Reshaping a nanobody against a Brevundimonas MoaD/ThiS family protein

The surface this nanobody covers is a patch of strands and neighbouring loops on a MoaD/ThiS family protein from Brevundimonas, where hydrophobic side chains lie among charged ones. All structures and binding effects described here come from computation, and none has been measured.

Target sequence: MPKVVMLAELAAIAGWREQNYDVDTLVDLRAQLAKDNPALGERLSASRVRVIVNDVLVHGDQGLNLEDEVAFITPVSGG

Starting nanobody: QVQLVESGGGVVQTGDSLMLSCTVSGHDISTSDMGWFRQTPRKQREFVAAINSGGDRKIYGNSVKGRFTVSRDNAKNMVYLRMNSLKPEDTAVYFCAVATEGGLINVGAGDFDYWGQGTQVTVSS

The two are predicted to dock like this:
């Protein structure tokens, strides 16, 4: 199962930092996260949230493998 | 005044390696995220690589993962991009960028505050 990592404020909204999900694609992952926690799902749909799969910036849907790490990050505001 | 100057570009052949350097003046990069972007004549700026202030997170664009490596030397106020197994598709102007406040990793072009003027990399077949 892919390991999902939530960074910074996203972890606070999710209530966890790392969790495994039994899903086959990023679209399915997003749907499951939103079903489990609607507030998280809404926050993850914001245009500034980025998805990183195995240290690669991802722009769309893709398949997920058993050993994949999926990280959701939000940009740091500059001072 | 913050300035970034890229160097190390040039004309190389398919399969070659090249190392780009970015020298930053006017700002201490030790607390900053650094990024590399590239732009082709079609004016599409593409994310290449980013490295957070601590150096422990490195993110790559899909087209360069496994071939390019980003690194930093905070003592010299420099960031590097090692490019291996170069392809004609890697031909572009490469830009270094700094997000002055880092800690988490920044990967979007709009997240970076200062940019260099770029260095041309041309990969011939």

Residues are numbered sequentially along each chain, without an antibody numbering scheme. At the start, the nanobody's framework and CDR2 loop lie along target residues Asp55 to Leu57, while its CDR3 loop reaches target Ala8, Arg50, Pro75 and Val76. Each round makes substitutions in the nanobody and compares the variant with the parent sequence, the best design so far.

Round 1. What happens with methionine in place of Asn106 and phenylalanine in place of Asp111, both in CDR3?

Result: Predicted binding is reduced, and the parent stays. Asn106 hydrogen-bonds to the backbone of target Val76, while Asp111 forms a salt bridge with target Arg50 and rests against Pro75. The variant has no reliable pose. Losing these polar links may be responsible, though the two substitutions cannot be separated.

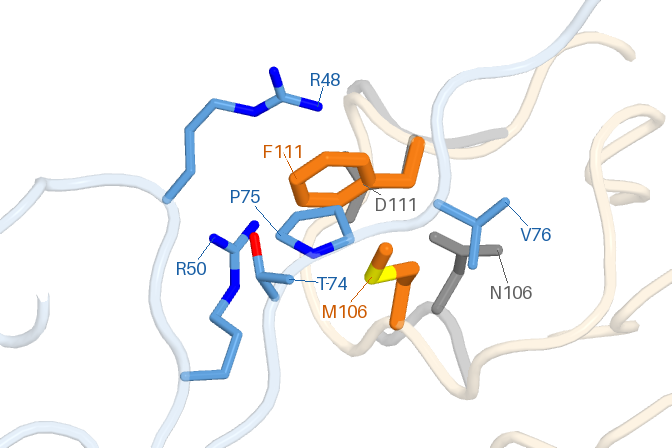
Met106 and Phe111 overlaid on the parent's pose near target Arg50, Pro75 and Val76, with old side chains gray, new ones orange and target residues blue. These views use one predicted model apiece and draw its polar contacts as dashes; the description keeps to bonds found in a majority of the models.

Round 2. How does the design fare with glutamine in place of Ile59 in CDR2 and tyrosine in place of Gly102 in CDR3?

Result: It ranks worse and is dropped. Ile59 sits against target Ile52, Asp55 and Leu57, whereas Gly102 only grazes target Val76. The variant cannot be placed confidently. A polar amide may suit that largely hydrophobic spot poorly, or the tyrosine may be too bulky.

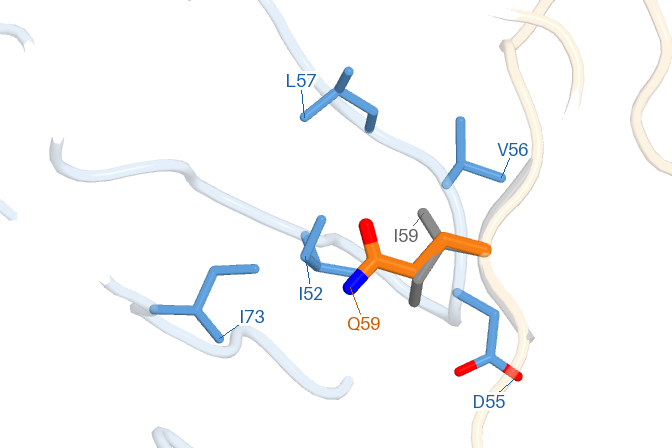
Glutamine in place of Ile59, overlaid on the parent's pose beside target Ile52, Asp55 and Leu57.

Round 3. What follows from phenylalanine in place of Ile105 and glutamate in place of Gly108, both in CDR3?

Result: Predicted binding is essentially unchanged, so neither is kept. Ile105 and Gly108 hardly reach the target, whereas Phe105 lies against target Leu7 and Ile73, and Glu108 forms salt bridges with target Arg48 and Arg50. However, Asn106 loses its hydrogen bond, Ile59 leaves target Asp55, and Val107 leaves target Arg50. Gains and losses may cancel.

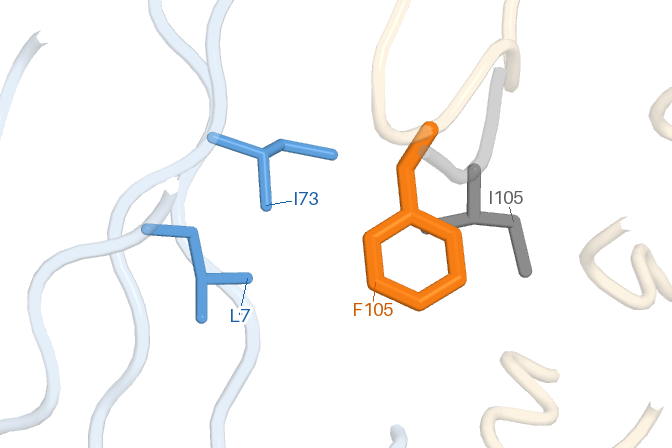
Phenylalanine in place of Ile105, with target Leu7 and Ile73.

Round 4. What does tryptophan in place of Ile59 do?

Result: It is predicted to weaken binding and is discarded. The isoleucine's packing against target Ile52, Asp55 and Leu57 gives way to an uncertain pose. Tryptophan is also hydrophobic, so its size and shape are the likelier problem.

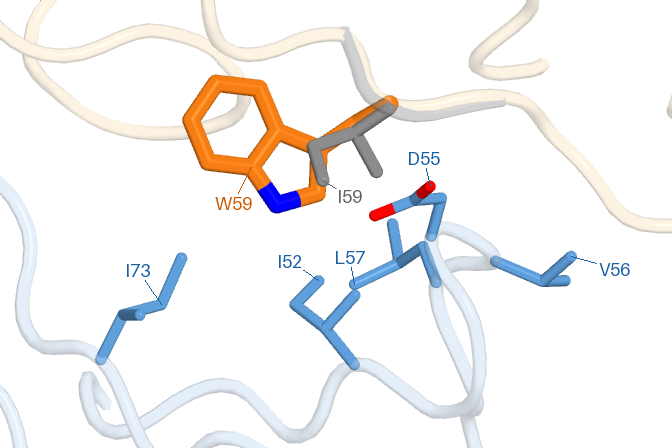
Tryptophan in place of Ile59, overlaid on the parent's pose near target Ile52, Asp55 and Leu57.

Round 5. What comes of asparagine in place of Glu101 and tyrosine in place of Val107, both in CDR3?

Result: The variant ranks worse, and the parent stands. Glu101 only brushes the target's tail, from Val76 to Gly79, but Val107 nestles against target Arg50 and Leu57. No dependable pose emerges. Crowding by the tyrosine ring is plausible, although it is not tested alone.

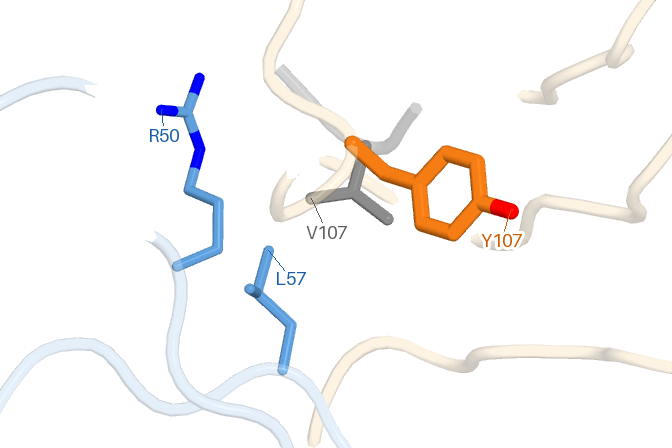
Tyrosine in place of Val107, overlaid on the parent's pose beside target Arg50 and Leu57.

Round 6. What about aspartate in place of Ile59 and isoleucine in place of Gly102?

Result: Predicted binding is reduced, and both are set aside. The model finds no trustworthy pose. Aspartate would put a negative charge where Ile59 meets target Ile52, Leu57 and the like-charged Asp55, which is probably unfavorable. Replacing the flexible glycine near target Val76 could also contribute.

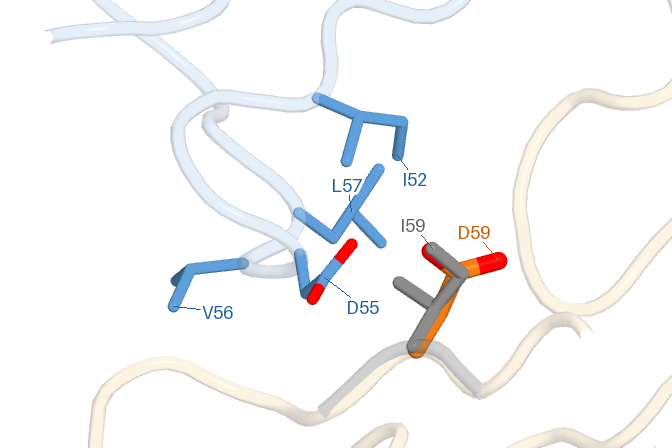
Aspartate in place of Ile59, overlaid on the parent's pose near target Ile52, Asp55 and Leu57.

Round 7. What happens with asparagine in place of Leu104 and glutamate in place of Gly110, both in CDR3?

Result: Predicted binding is improved, and both enter the parent sequence. Leu104 touches target Ala8, and Asn104 extends this to Leu7 and Val76. Where Gly110 makes no lasting contact, Glu110 leans on target Arg48 and forms a salt bridge with Arg50, which Asp111 gives up. An acid suits these positively charged arginines, but the credit belongs to the pair.

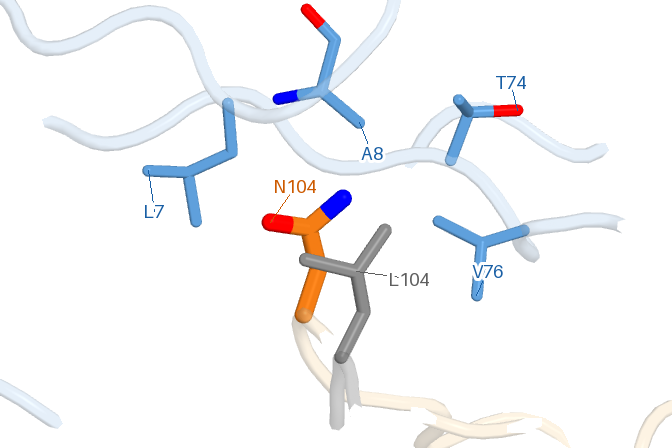
Asparagine in place of Leu104, with target Leu7, Ala8 and Val76.

Round 8. What is the effect of glutamine in place of Asn104?

Result: The variant ranks about level, so asparagine stays. The longer amide keeps target Ala8 but loses Leu7 and Val76, and Ile59 slips away from target Leu57. The extra contacts of Asn104 therefore seem to count for little.

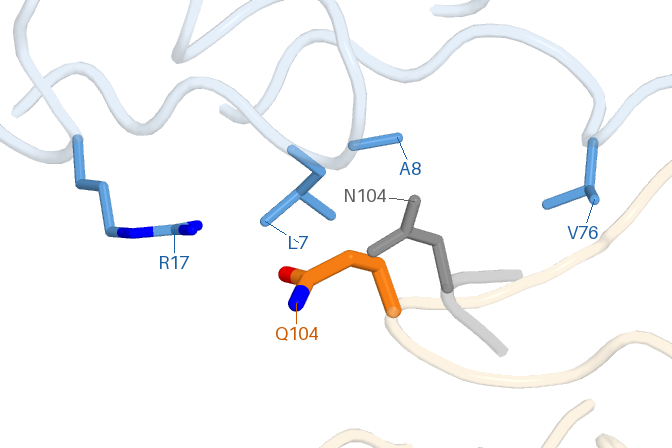
Glutamine in place of Asn104, with target Leu7, Ala8, Arg17 and Val76.

Round 9. How does aspartate in place of Gly108 fare?

Result: It is predicted to strengthen binding and is carried forward. Glycine only skims target Arg50, whereas Asp108 forms salt bridges with both Arg48 and Arg50. Glu110 gives up its bridge to target Arg50, and Ile59 its contact with target Asp55. Charge pairing probably explains the gain. Glutamate makes the same bridges in round 3 without a net benefit, but with another substitution and a different parent.

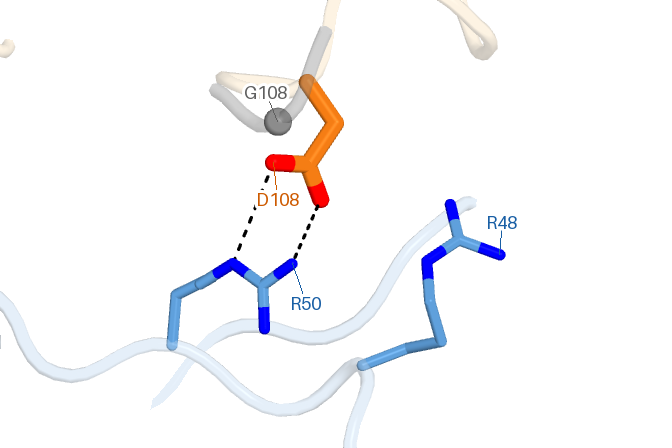
Aspartate in place of Gly108, with target Arg48 and Arg50.

Round 10. What does glutamine in place of Arg57, in CDR2, do?

Result: The design ranks far worse, and arginine stays. In the current parent, the nanobody's Arg57 lies against target Leu7 and forms a salt bridge with Glu69. With the shorter, neutral glutamine, the pose becomes unreliable, suggesting that arginine's reach and charge anchor this loop.

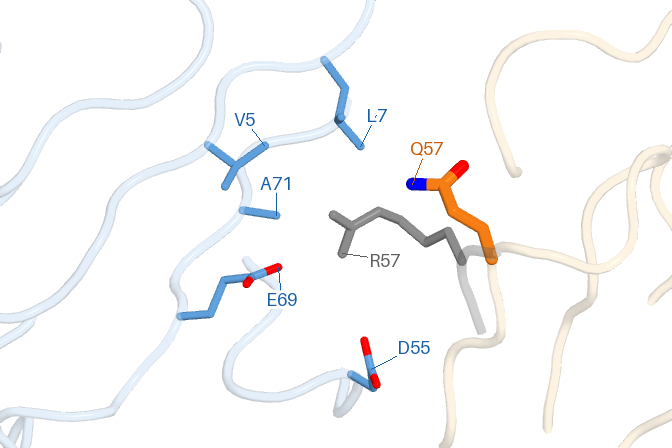
Glutamine in place of Arg57, with target Leu7, Asp55 and Glu69.

Round 11. What comes of arginine in place of Lys58, also in CDR2?

Result: Predicted binding is about the same, and the parent is retained. Both residues are positively charged and only graze target Asp55, so the interface changes little.

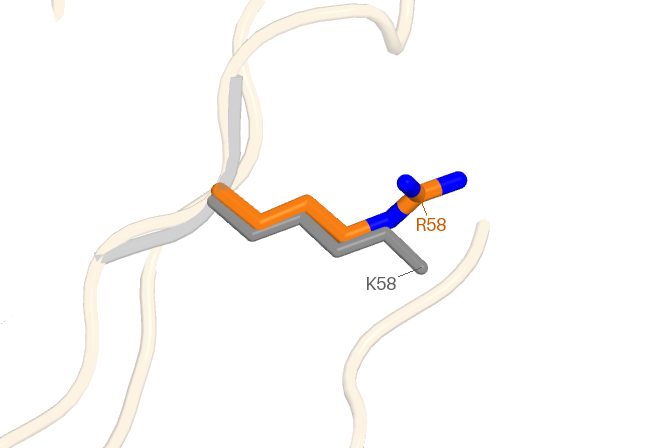
Arginine in place of Lys58, with no target residue near enough to be drawn.

Round 12. What about valine in place of Ile59?

Result: The ranking hardly moves, so isoleucine remains. In this parent Ile59 rests on target Ile52, and valine reaches both Ile52 and Leu57. A compact hydrophobic side chain that branches next to the backbone, as both do, appears to fit here.

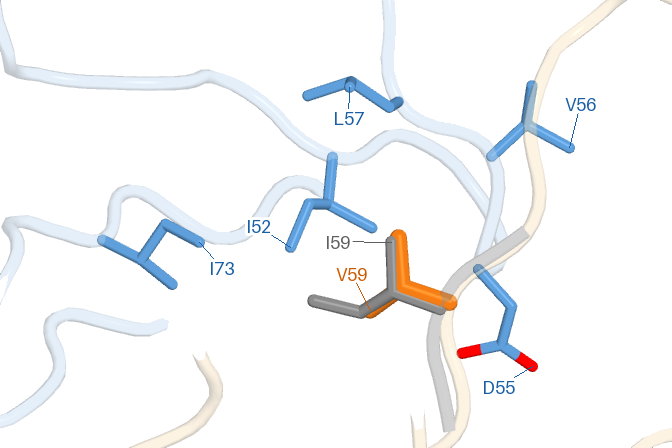
Valine in place of Ile59, with target Ile52 and Leu57.

Round 13. What follows from valine in place of Asn106?

Result: Predicted binding is improved, and valine joins the parent sequence. By now Asn106 has lost its original hydrogen bond and only brushes target Pro75 and Val76. Val106 settles against Pro75, probably because its small nonpolar side chain suits the proline ring better than an unpaired amide does.

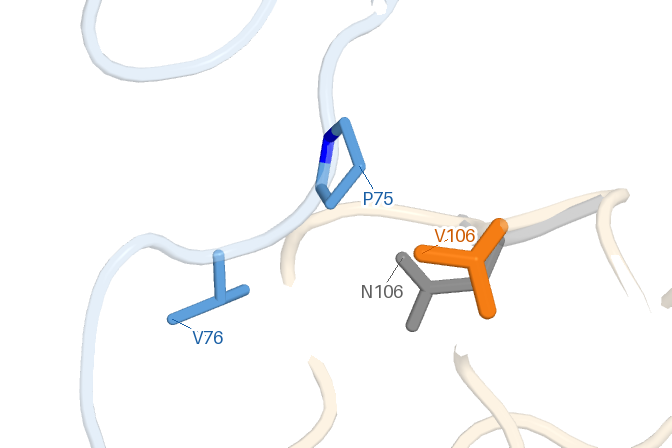
Valine in place of Asn106, with target Pro75 and Val76.

Round 14. What happens with leucine in place of Ile59 and methionine in place of Glu110?

Result: Predicted binding is greatly reduced, and neither is adopted. Leu59 keeps target Ile52 but trades Leu57 for Asp55. Met110 still touches target Arg48 but cannot form the salt bridge that Glu110 now makes with it. Val106 also loses target Pro75, and a new bridge from Arg57 to target Asp55 does not compensate. Either the altered branching or the lost charge could be responsible.

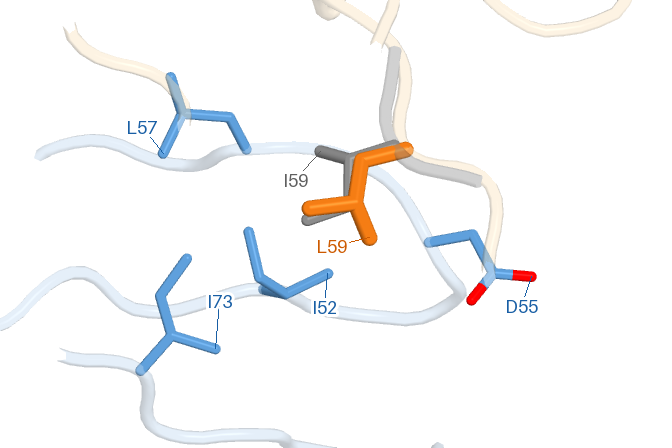
Leucine in place of Ile59, with target Ile52, Asp55 and Leu57.

Round 15. How does the design fare with leucine in place of Arg57 and threonine in place of Val106?

Result: It ranks worse, leaving the parent as it is. The leucine loses the salt bridge to target Glu69 and scarcely reaches target Leu7. Threonine, shaped like valine but more polar, lets go of target Pro75, as does Asp111. Both substitutions remove contacts, so either may contribute.

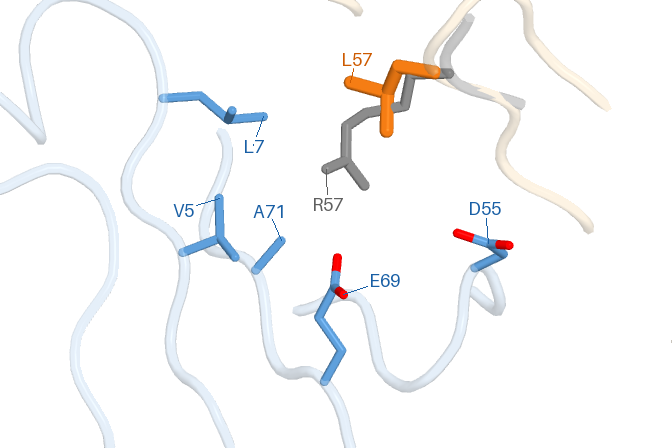
Leucine in place of Arg57, with target Leu7 and Glu69.

Round 16. What is the effect of arginine in place of Lys58 together with glutamine in place of Gly102?

Result: The pair is predicted to strengthen binding, and both are kept. Gly102 has no stable contact, while Gln102 lies along target Pro75 and Val76 and hydrogen-bonds to the Val76 backbone. Asn104 loses its contact with that valine. Arg58, like lysine, only skims target Asp55 and makes no clear difference alone in round 11, so glutamine is the likely source of the gain.

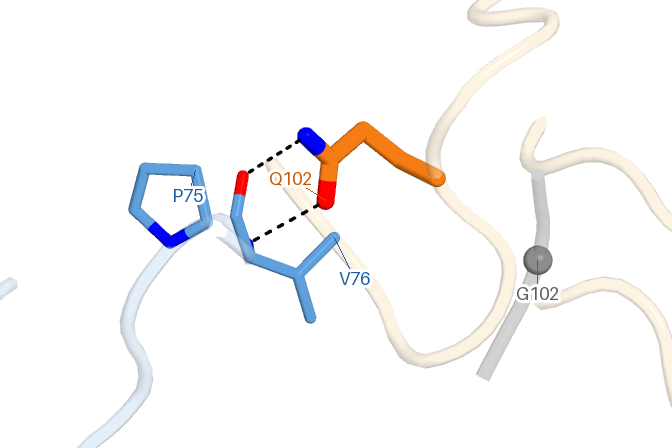
Glutamine in place of Gly102, with target Pro75 and Val76.

Round 17. What does tyrosine in place of Arg57 do?

Result: Predicted binding is reduced, and arginine is retained. Tyrosine makes only glancing contact with target Leu7, Ile52, Asp55 and Ala71, in exchange for packing against Leu7 and the salt bridge to Glu69. Bulk apparently cannot stand in for charge here.

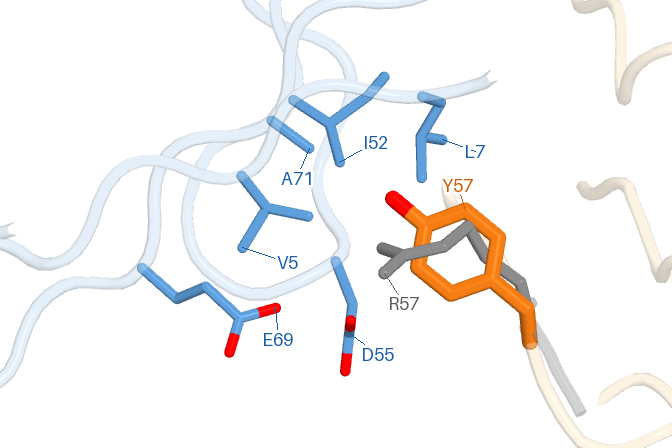
Tyrosine in place of Arg57, with target Leu7, Ile52, Asp55, Glu69 and Ala71.

Round 18. What comes of lysine in place of Arg58 and arginine in place of Val107?

Result: The variant ranks far worse and is dropped. Val107 is tucked against target Arg50, Leu57 and Ile73, and the variant has no credible pose. Since lysine and arginine at the peripheral position 58 rank alike in round 11, suspicion falls on Arg107, a long positive side chain among hydrophobic residues and beside another arginine.

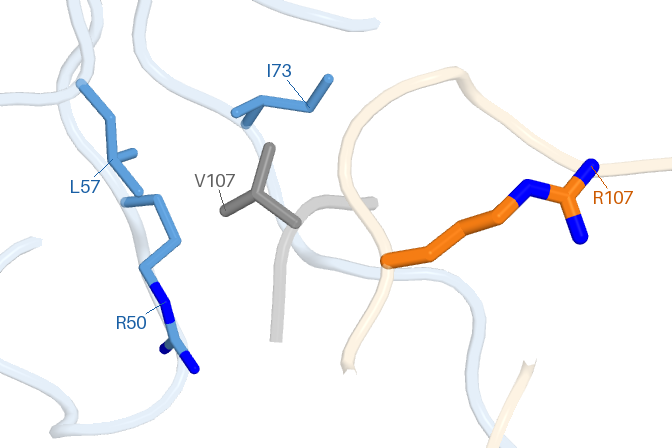
Arginine in place of Val107, with target Arg50, Leu57 and Ile73.

Round 19. What about aspartate in place of Glu101 and aspartate in place of Glu110?

Result: Predicted binding is roughly unchanged, and the parent stays. Position 101 loses its faint touch on target Val76. The shorter Asp110 only grazes target Arg48, giving up the packing and the salt bridge. The contacts do not explain why this costs so little, though the negative charge is preserved.

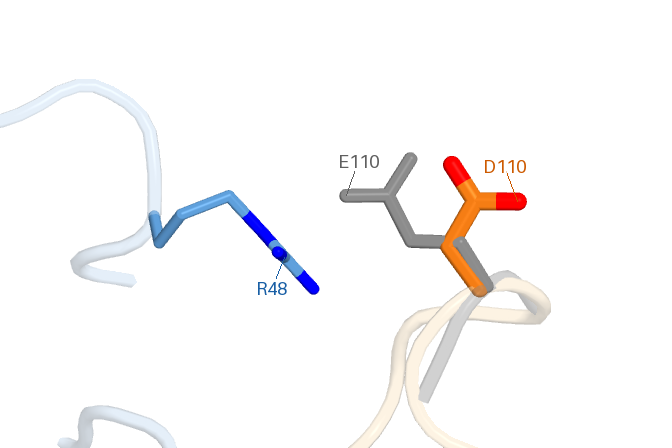
Aspartate in place of Glu110, with target Arg48.

The best design overall comes from round 16. It ranks far better than the start and has a confidently predicted interface, carrying Arg58, Gln102, Asn104, Val106, Asp108 and Glu110.

Final nanobody: QVQLVESGGGVVQTGDSLMLSCTVSGHDISTSDMGWFRQTPRKQREFVAAINSGGDRRIYGNSVKGRFTVSRDNAKNMVYLRMNSLKPEDTAVYFCAVATEQGNIVVDAEDFDYWGQGTQVTVSS

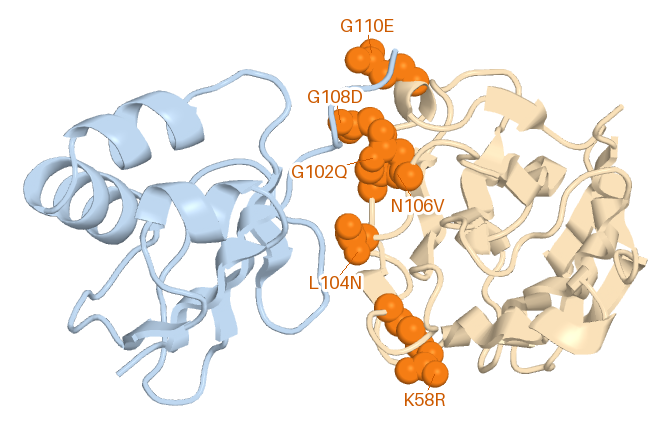
The final complex, with the target pale blue, the nanobody pale orange and the side chains that differ from the start as orange spheres.

What does this target want from a binder? The predictions favor a hydrophobic center with matched charges around it. In the center, they favor isoleucine or valine at nanobody position 59 against target Ile52 and Leu57, and the compact Val107 against target Arg50, Leu57 and Ile73. Other support comes from residues left as they began: Ile105 meets target Ile73, Phe47 meets target Leu57, Asn62 and Lys65 meet target Val56, and the Tyr60 backbone hydrogen-bonds to the backbone of target Asp55 and Leu57.

On one side, the predictions favor arginine at position 57, pairing with target Glu69. On the other, they favor acids facing target Arg48 and Arg50, most clearly Asp108, accompanied by Glu110 and Asp111. Along target Pro75 and Val76, they favor a small nonpolar valine at 106 and a hydrogen-bonding glutamine at 102. Positions 58, 101 and 104 appear to tolerate conservative substitutions.

The predictions argue against removing the charge of Arg57 or putting a large ring at 59. With less certainty, because these substitutions come in pairs, they also disfavor polar residues or leucine at 59, large side chains at 107, and hydrophobic replacements for the acids at 110 and 111.